Designing a nanobody against Rhizophagus lysozyme

A leucine near the tip of the target chain lies where a nanobody's framework and binding loops meet. The target is a lysozyme from Rhizophagus, possibly just one domain of it. Every structure and every effect on binding here is a computer prediction, and none has been measured.

Target sequence: MSLFKENFYDDPVGITTIGYGHNCKANKDSDKIKAPISIKEAEELLRKDLVKFEDYVNKQVPELNSNQFSAVVSFAYNLGCDKLRTSILLKKLKAGDTQGASEEFGRWVHAKRKRLPGLVRRREDERQLFLKK

Starting nanobody: QVQLVETGGGLVQAGGSLRLSCAASGNISSILGMGWFRQAPGKQRELVAAIYIFGNLNYADSVKGRFTISRDNTKGSVYLQMNSLKPEDTAVYYCAALRLGDDGEFTEYWGRGTQVTVSS

Backbone model:
Amino acid sequence: MSLFKENFYDDPVGITTIGYGHNCKANKDSDKIKAPISIKEAEELLRKDLVKFEDYVNKQVPELNSNQFSAVVSFAYNLGCDKLRTSILLKKLKAGDTQGASEEFGRWVHAKRKRLPGLVRRREDERQLFLKK
Amino acid sequence: QVQLVETGGGLVQAGGSLRLSCAASGNISSILGMGWFRQAPGKQRELVAAIYIFGNLNYADSVKGRFTISRDNTKGSVYLQMNSLKPEDTAVYYCAALRLGDDGEFTEYWGRGTQVTVSS
């Protein structure tokens, strides 16, 4: 009895998922995972996912402080690494435009062409963490 | 060490709505997922909804379209909006959280639960 899922399922937007929210589409690994998975296998997938996204953020903007790093990682995990990679937010970070980057969080509040209040709140929380000290 | 406290349970008529809240306290950094389970009398505890750090969601088939999970990442809080409630939704609802400890080990924490009763 645990938060993980031992079998594949589609999340509400149709992404094949397993374990603790492991995105099989983004990782292109559904063929390499043999369900049902154990809790230890779910944990290992999560460790790899965390390392993968943290390494990507560190490589892209190595000068971020701890709060900035946490905010950007939260943003990337919610939207996917590919969306961060092409974002104006990342472009401004790479250019050293910290204030401009902080304003970009508010642009990412839609899913399925609808503005979602939950996303508005999440983006503002991420922006506030980014600007903290 | 994480403590989870559920609020928002109660008695409601069928067709009504409730909003459950779960407040996390203690070492709430590195919470990587949160969710809701429920247990009706004489039944096993079942997953109702989960939200993970990557944004992927999971809903039990029996609640899809009626329940919505959401999370406040900066406060370690999770919410369950329950609409169109049915008597079969009657259960004790538990909050759970997955945390990565400093030792690199994952631990799941559980609240004490809140009673939801849906009358005919």

Residues are numbered sequentially along each chain, not by an antibody scheme. That leucine is the target's L3, and the site extends across nearby strands and loops to a helical face bearing L46 and R47. Each round mutates the parent sequence, the best design so far.

1. What happens if the binder takes M to R at position 34, in CDR1, and L to M at position 98, in CDR3? The pair is predicted to be harmful, and the parent sequence stays. R34 only grazes the target's L3, as methionine did, and M98 rests against the target's Y20, as leucine did. However, the binder's E108 loses its hydrogen bond to Y20. A charge beside a greasy leucine may be unwelcome, but either mutation could be responsible.

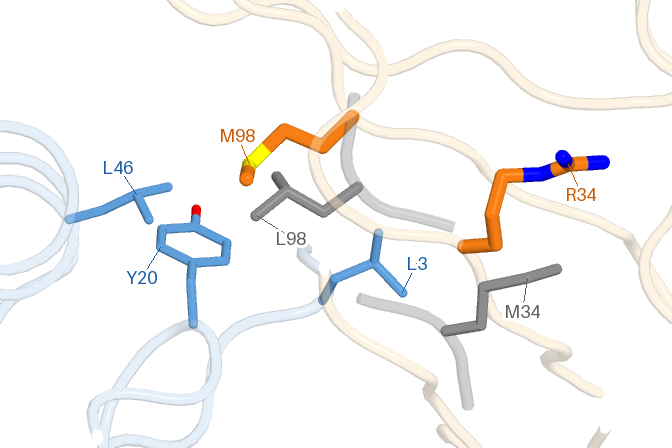
L to M at position 98 and M to R at position 34 near target L3, Y20 and L46, with old side chains gray, new ones orange and target residues blue. Here and below, any dashes link polar atoms that lie close in one sampled model; some don't hold up in repeat predictions, and the text doesn't count them.

2. How about L to A at position 32, in CDR1, with N to A at position 58, in CDR2? These are predicted to be harmless but bring no gain, so neither is kept. L32 lay against the target's L46 and L50, whereas alanine just brushes L46. A58 keeps asparagine's contact with the target's Y9 and adds K5. Elsewhere, the binder's I53 leaves the target's Y77, among other losses, so full contact there and at position 32 seems dispensable in this design.

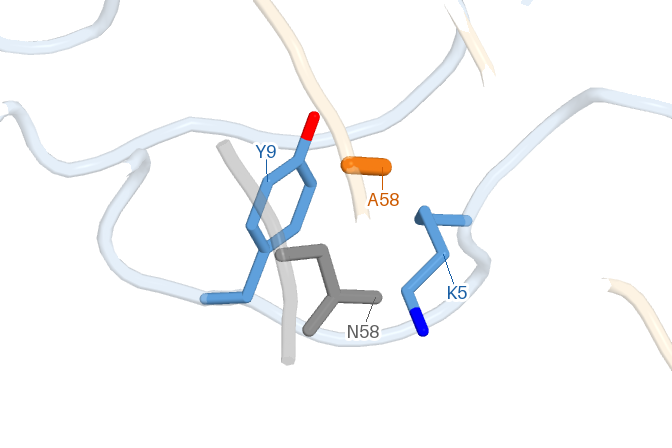
N to A at position 58, with target K5 and Y9.

3. What does L to F at position 57, in CDR2, do alone? It is predicted to be helpful, and F57 enters the parent sequence. Both side chains lie against the target's P12, and an aromatic face generally suits a proline ring. The larger changes are next door. The backbones of the binder's I53 and F54 gain hydrogen bonds to the target's R122 and N78, respectively, and F54 trades the target's L50 for G21. The binder's N56 gives up its bonds to the target's D11 and T17. The benefit probably comes from reseating the loop.

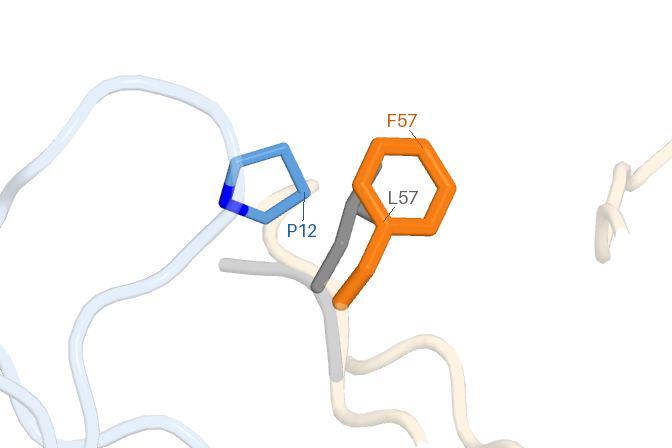
L to F at position 57, with target P12.

4. What if CDR2 takes I to V at position 53 and N to A at position 58? The prediction is a harmless change with no advantage, and the parent sequence stands. Valine, shorter by a carbon, still reaches the target's Y77 and keeps the backbone bond to R122. A58 meets the target's K5 and Y9, just as asparagine does in this parent. The smaller side chains appear to do the same jobs.

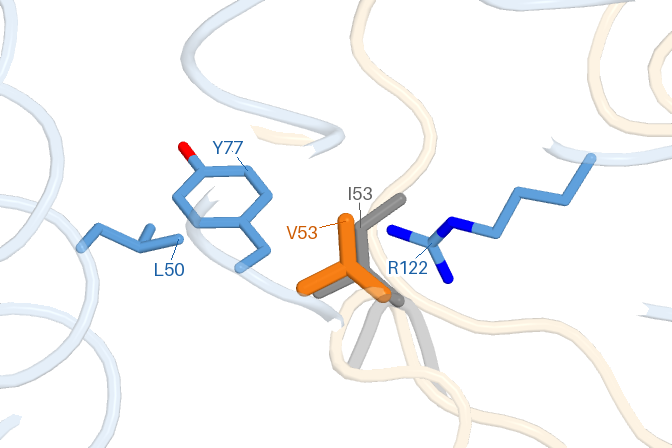
I to V at position 53, with target L50, Y77 and R122.

5. What follows from G to A at position 33, in CDR1, and D to S at position 102, in CDR3? Together they are predicted to be helpful, and both are carried forward. Position 33 skims the target's L3 before and after, and position 102 has no lasting target contact either way. The binder's T74 even loses some contact with the target's D125. The contacts do not explain the gain. Alanine could stiffen the backbone, or removing a charge could matter, but the effects cannot be separated.

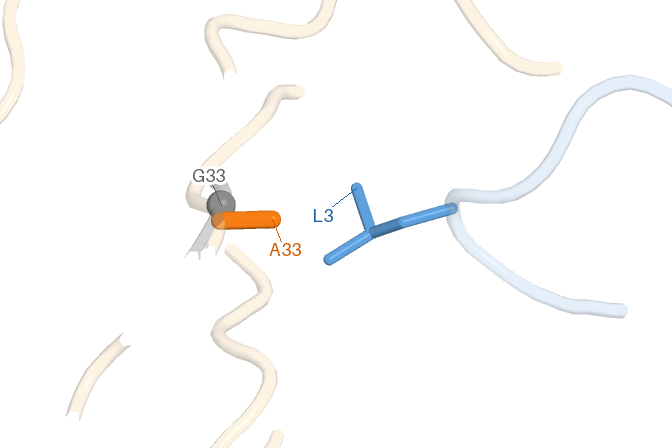
G to A at position 33, with target L3.

6. How do I to V at position 53 and N to A at position 58 fare in this parent sequence? Here they are predicted to be harmful and are dropped. V53 still meets the target's Y77 but lacks the backbone bond to R122, while A58 adds K5 to its Y9 contact. The binder's L32 also leaves the target's L46, and its framework T74 loses a hydrogen bond that this parent makes to the target's D125. Mutations tolerated in round 4 can evidently matter in another background, perhaps through those lost bonds.

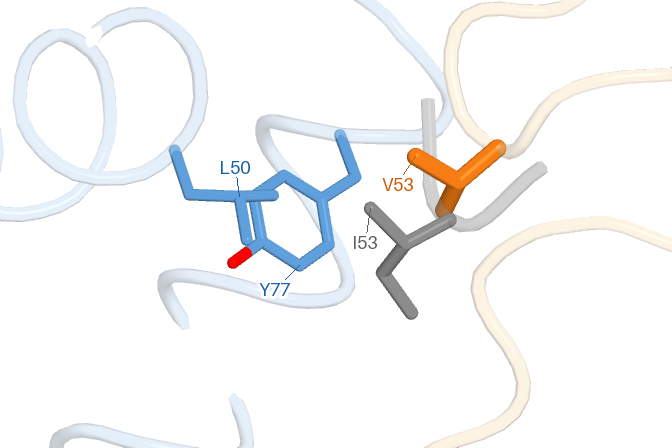
I to V at position 53, with target L50 and Y77.

7. What comes of F to L at position 57, restoring the original residue? The reversal is predicted to be very harmful, so F57 remains. Leucine actually looks better locally: it presses against the target's P12 and forms a backbone bond to Y9, where phenylalanine only skimmed Y9, D11 and P12. The binder's N56 also regains the target's D11 and T17. But the binder's I53 loses the target's Y77 and R122, and its F54 slips from G21 back to L50. This largely mirrors round 3, supporting the idea that F57 acts by positioning its neighbors.

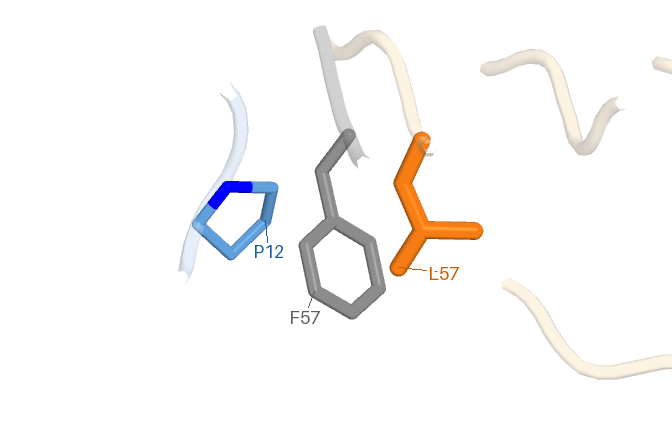
F to L at position 57, with target P12.

8. What about N to A at position 58 with E to N at position 108, in CDR3? The combination is predicted to be harmless, no better than the parent sequence, and is set aside. A58 again touches the target's K5 and Y9. N108 preserves glutamate's contact and hydrogen bond with the target's S2, though not its bond to the L3 backbone. A neutral polar side chain apparently suffices here.

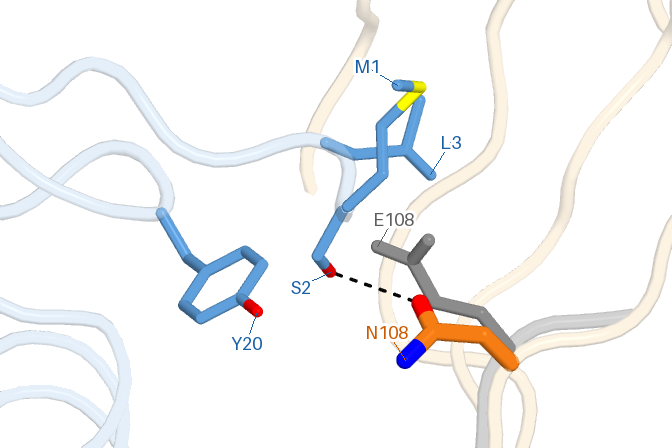
E to N at position 108, with target M1, S2, L3 and Y20.

9. What happens when CDR3 takes A to W at position 97 and F to K at position 106? This is predicted to be very harmful, and both are discarded. No reliable complex emerges, so only the old contacts can guide us. A97 sat at the edge of the target's L3, and F106 covered the target's E43, L46 and R47. Tryptophan may be too bulky, while lysine removes a hydrophobic ring and brings positive charge toward R47.

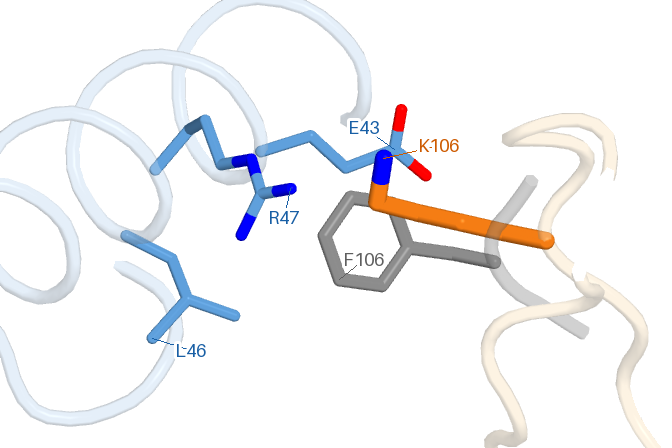
F to K at position 106, with target E43, L46 and R47.

10. How does the binder respond to Y to E at position 52, in CDR2, and L to D at position 100, in CDR3? A very harmful effect is predicted, leaving the parent sequence unchanged. The variant cannot be placed on the target with confidence. Y52 hydrogen-bonded to the backbone of the target's L3 and lay against Y20 and G21, whereas L100 only brushed R47 and L50. Losing the ring is the likelier problem, although either new charge could contribute.

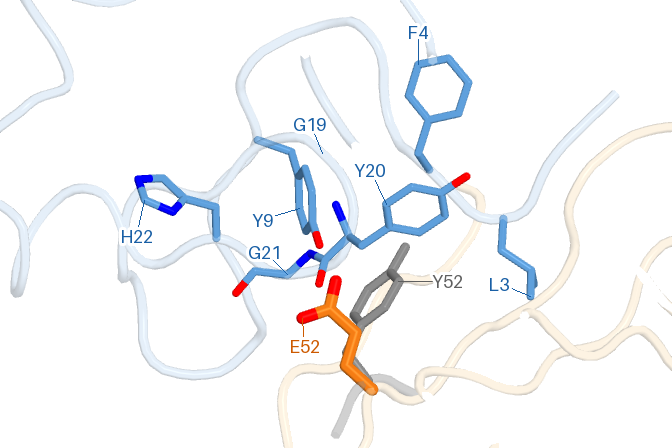
Y to E at position 52, with the variant laid onto the earlier design's pose near target L3, F4, Y9 and G19 to H22.

11. What if CDR2 takes F to N at position 54 and G to K at position 55? These are predicted to be very harmful and go no further. F54 nestled among the target's G21, L46, D49, F53 and Y77, with its backbone bonded to N78. Asparagine offers just a hydrogen bond to the G21 backbone. K55 finds no stable partner where glycine grazed the target's N78 and R122, and the binder's I53 loses its R122 bond. A small polar group probably cannot fill this largely hydrophobic pocket.

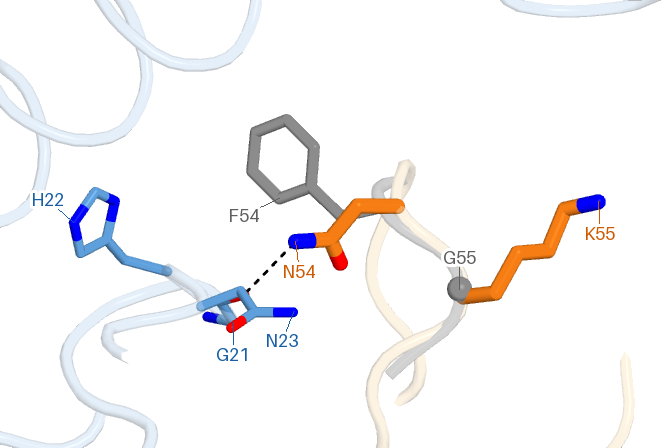
F to N at position 54 and G to K at position 55, with the old binder laid onto the new pose near target G21, H22 and N23.

12. What results from Y to P at position 52 and F to L at position 106? The pair is predicted to be very harmful, so the parent sequence holds. The binding position becomes uncertain. Proline lacks the ring and hydroxyl that Y52 presented to the target's L3, Y20 and G21, and may distort the backbone. Leucine stays hydrophobic but offers less surface to the target's E43, L46 and R47. We cannot tell which matters more.

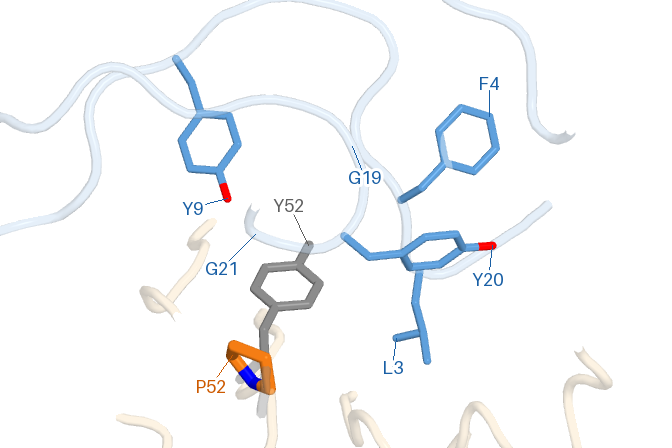
Y to P at position 52, with the variant laid onto the earlier design's pose near target L3, F4, Y9 and G19 to G21.

13. How about I to L at position 53 with F to L at position 54? Though chemically conservative, they are predicted to be very harmful and are not kept. Both backbone bonds, to the target's R122 and N78, survive. Yet L53 no longer rests on the target's Y77, and L54 retains only Y77 from phenylalanine's pocket. Shape seems to count as well as greasiness.

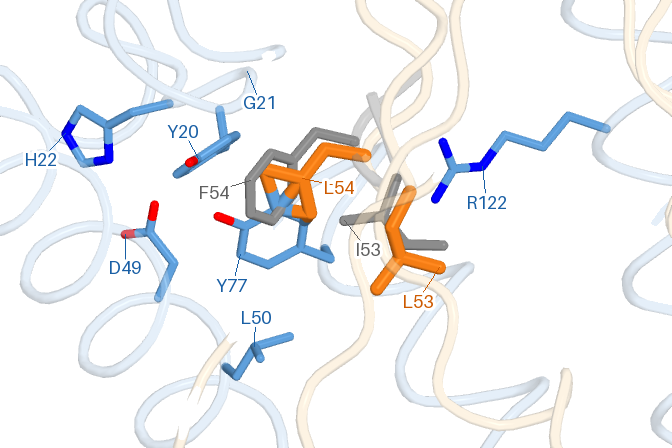
F to L at position 54 and I to L at position 53, with target Y20 to H22, D49, L50, Y77 and R122.

14. What do G to L at position 55 and F to R at position 106 do? Very harmful is the prediction, and neither is adopted. There is no trustworthy bound structure to inspect. Leucine might crowd the target's N78 and R122 or strain a turn that suits glycine. Arginine replaces the ring over the target's L46 with a charge that R47 could repel.

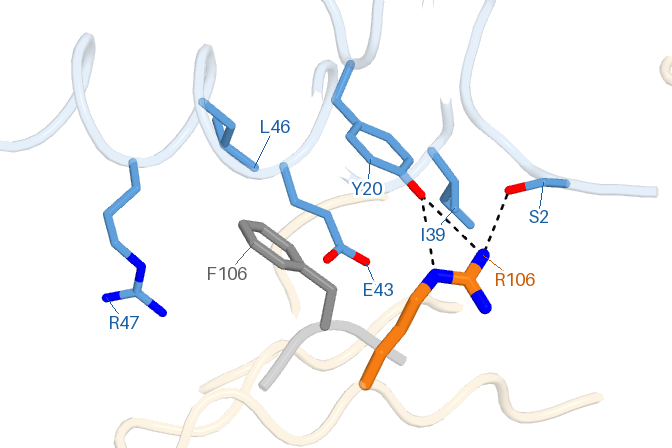
F to R at position 106, with target S2, Y20, I39, E43, L46 and R47.

15. What happens with I to V at position 53 and F to L at position 57? The combination is predicted to be very harmful, and the parent sequence is retained. V53 loses the bond to the target's R122 and only skims L46 and Y77. L57 again meets the target's Y9 and P12, while the binder's N56 exchanges its bond to the G21 backbone for one to T17. Round 7 suggests that L57 alone could account for the damage.

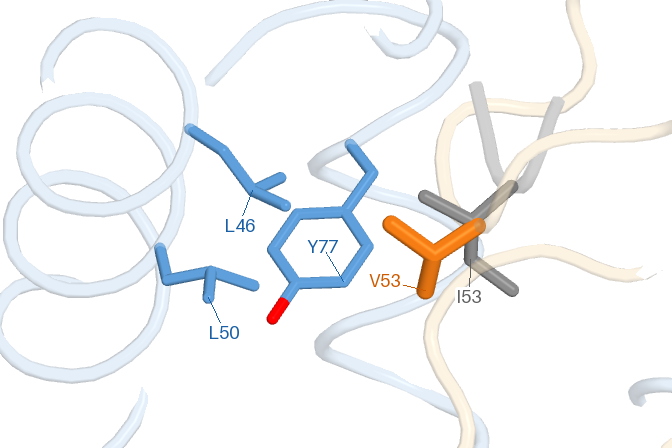
I to V at position 53, with target L46, L50 and Y77.

16. What follows from F to G at position 54 and L to I at position 98? These mutations are predicted to be very harmful and are left behind. Glycine keeps the backbone bond to the target's N78 but empties the pocket. I98 maintains contact with the target's Y20 and adds L3, though the binder's E108 loses its L3 backbone bond. Given rounds 11 and 13, the missing ring is the probable cause.

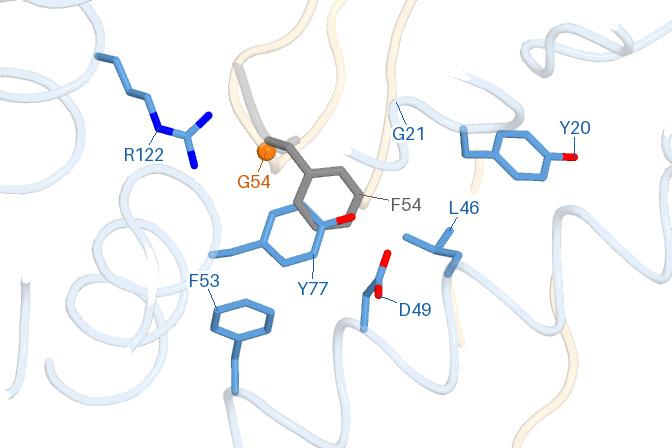
F to G at position 54, with target Y20, G21, L46, D49, F53, Y77 and R122.

17. What about S to R at position 30, in CDR1, with N to A at position 58? The pair is predicted to be helpful, and both join the parent sequence. Neither serine nor arginine holds a steady target contact. A58 adds the target's K5 alongside Y9, and the binder's E108 settles against the target's L3. Since A58 brought no gain with other partners, R30 may contribute indirectly, but neither is tested alone and the contacts leave the reason unclear.

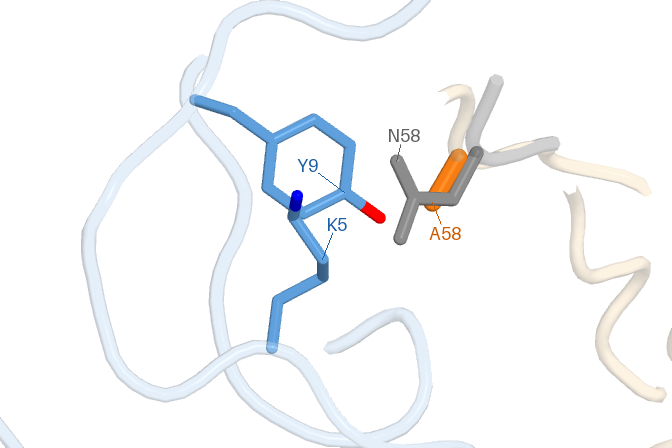
N to A at position 58, with target K5 and Y9.

18. What does A to Y at position 33 do alone? It is predicted to be very harmful, so A33 stays. Alanine lightly touched the target's L3, and with tyrosine no dependable complex forms in the prediction. As glycine and alanine both fit, the likely explanation is too little room for a ring.

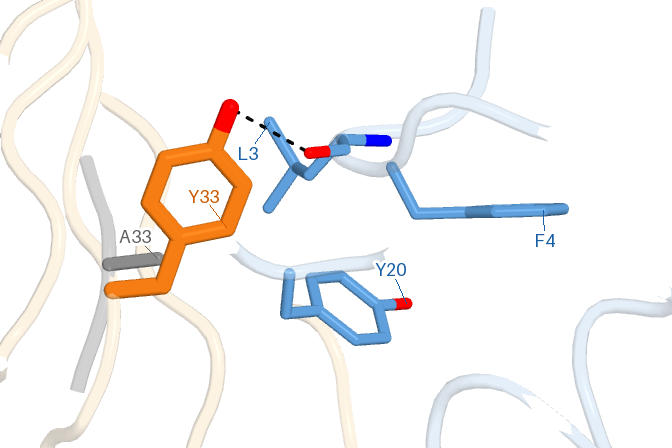
A to Y at position 33, with target L3, F4 and Y20.

The best design overall is the one from round 17, with a confidently modelled interface and much better predicted binding than the start. It carries S to R at position 30, G to A at position 33, L to F at position 57, N to A at position 58 and D to S at position 102.

Final nanobody: QVQLVETGGGLVQAGGSLRLSCAASGNISRILAMGWFRQAPGKQRELVAAIYIFGNFAYADSVKGRFTISRDNTKGSVYLQMNSLKPEDTAVYYCAALRLGSDGEFTEYWGRGTQVTVSS

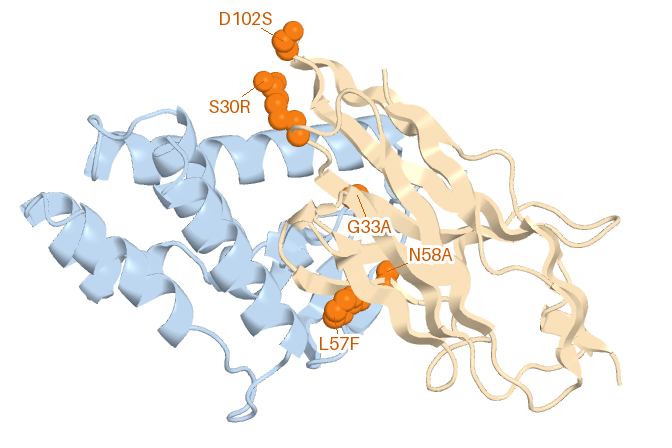
The whole final complex, with the target pale blue, the binder pale orange and side chains that differ from the start as orange spheres.

What does this target want from a binder? The predictions favor an interface led by CDR2 and rich in aromatic rings. The binder's F54 fills the pocket formed by the target's G21, L46, D49, F53 and Y77, and its Y52 bridges the target's L3, Y20 and G21. Branched, hydrophobic I53 meets the target's Y77, and the binder's backbone here bonds to R122 and N78. F57, beside the target's P12, seems to seat the loop and has the clearest support from single mutations. In CDR3, the predictions favor F106 over the target's E43, L46 and R47, L98 against Y20, and a polar residue at position 108 for S2. The binder's F37 and A96 help enclose the target's L3.

The predictions also favor a small residue at binder position 33, and tolerate alanine at position 58. They argue against bulk at position 33, leucine at position 57 and giving up the rings at positions 52, 54 or 106. Those rings are only ever replaced alongside another mutation, so their individual importance remains an inference.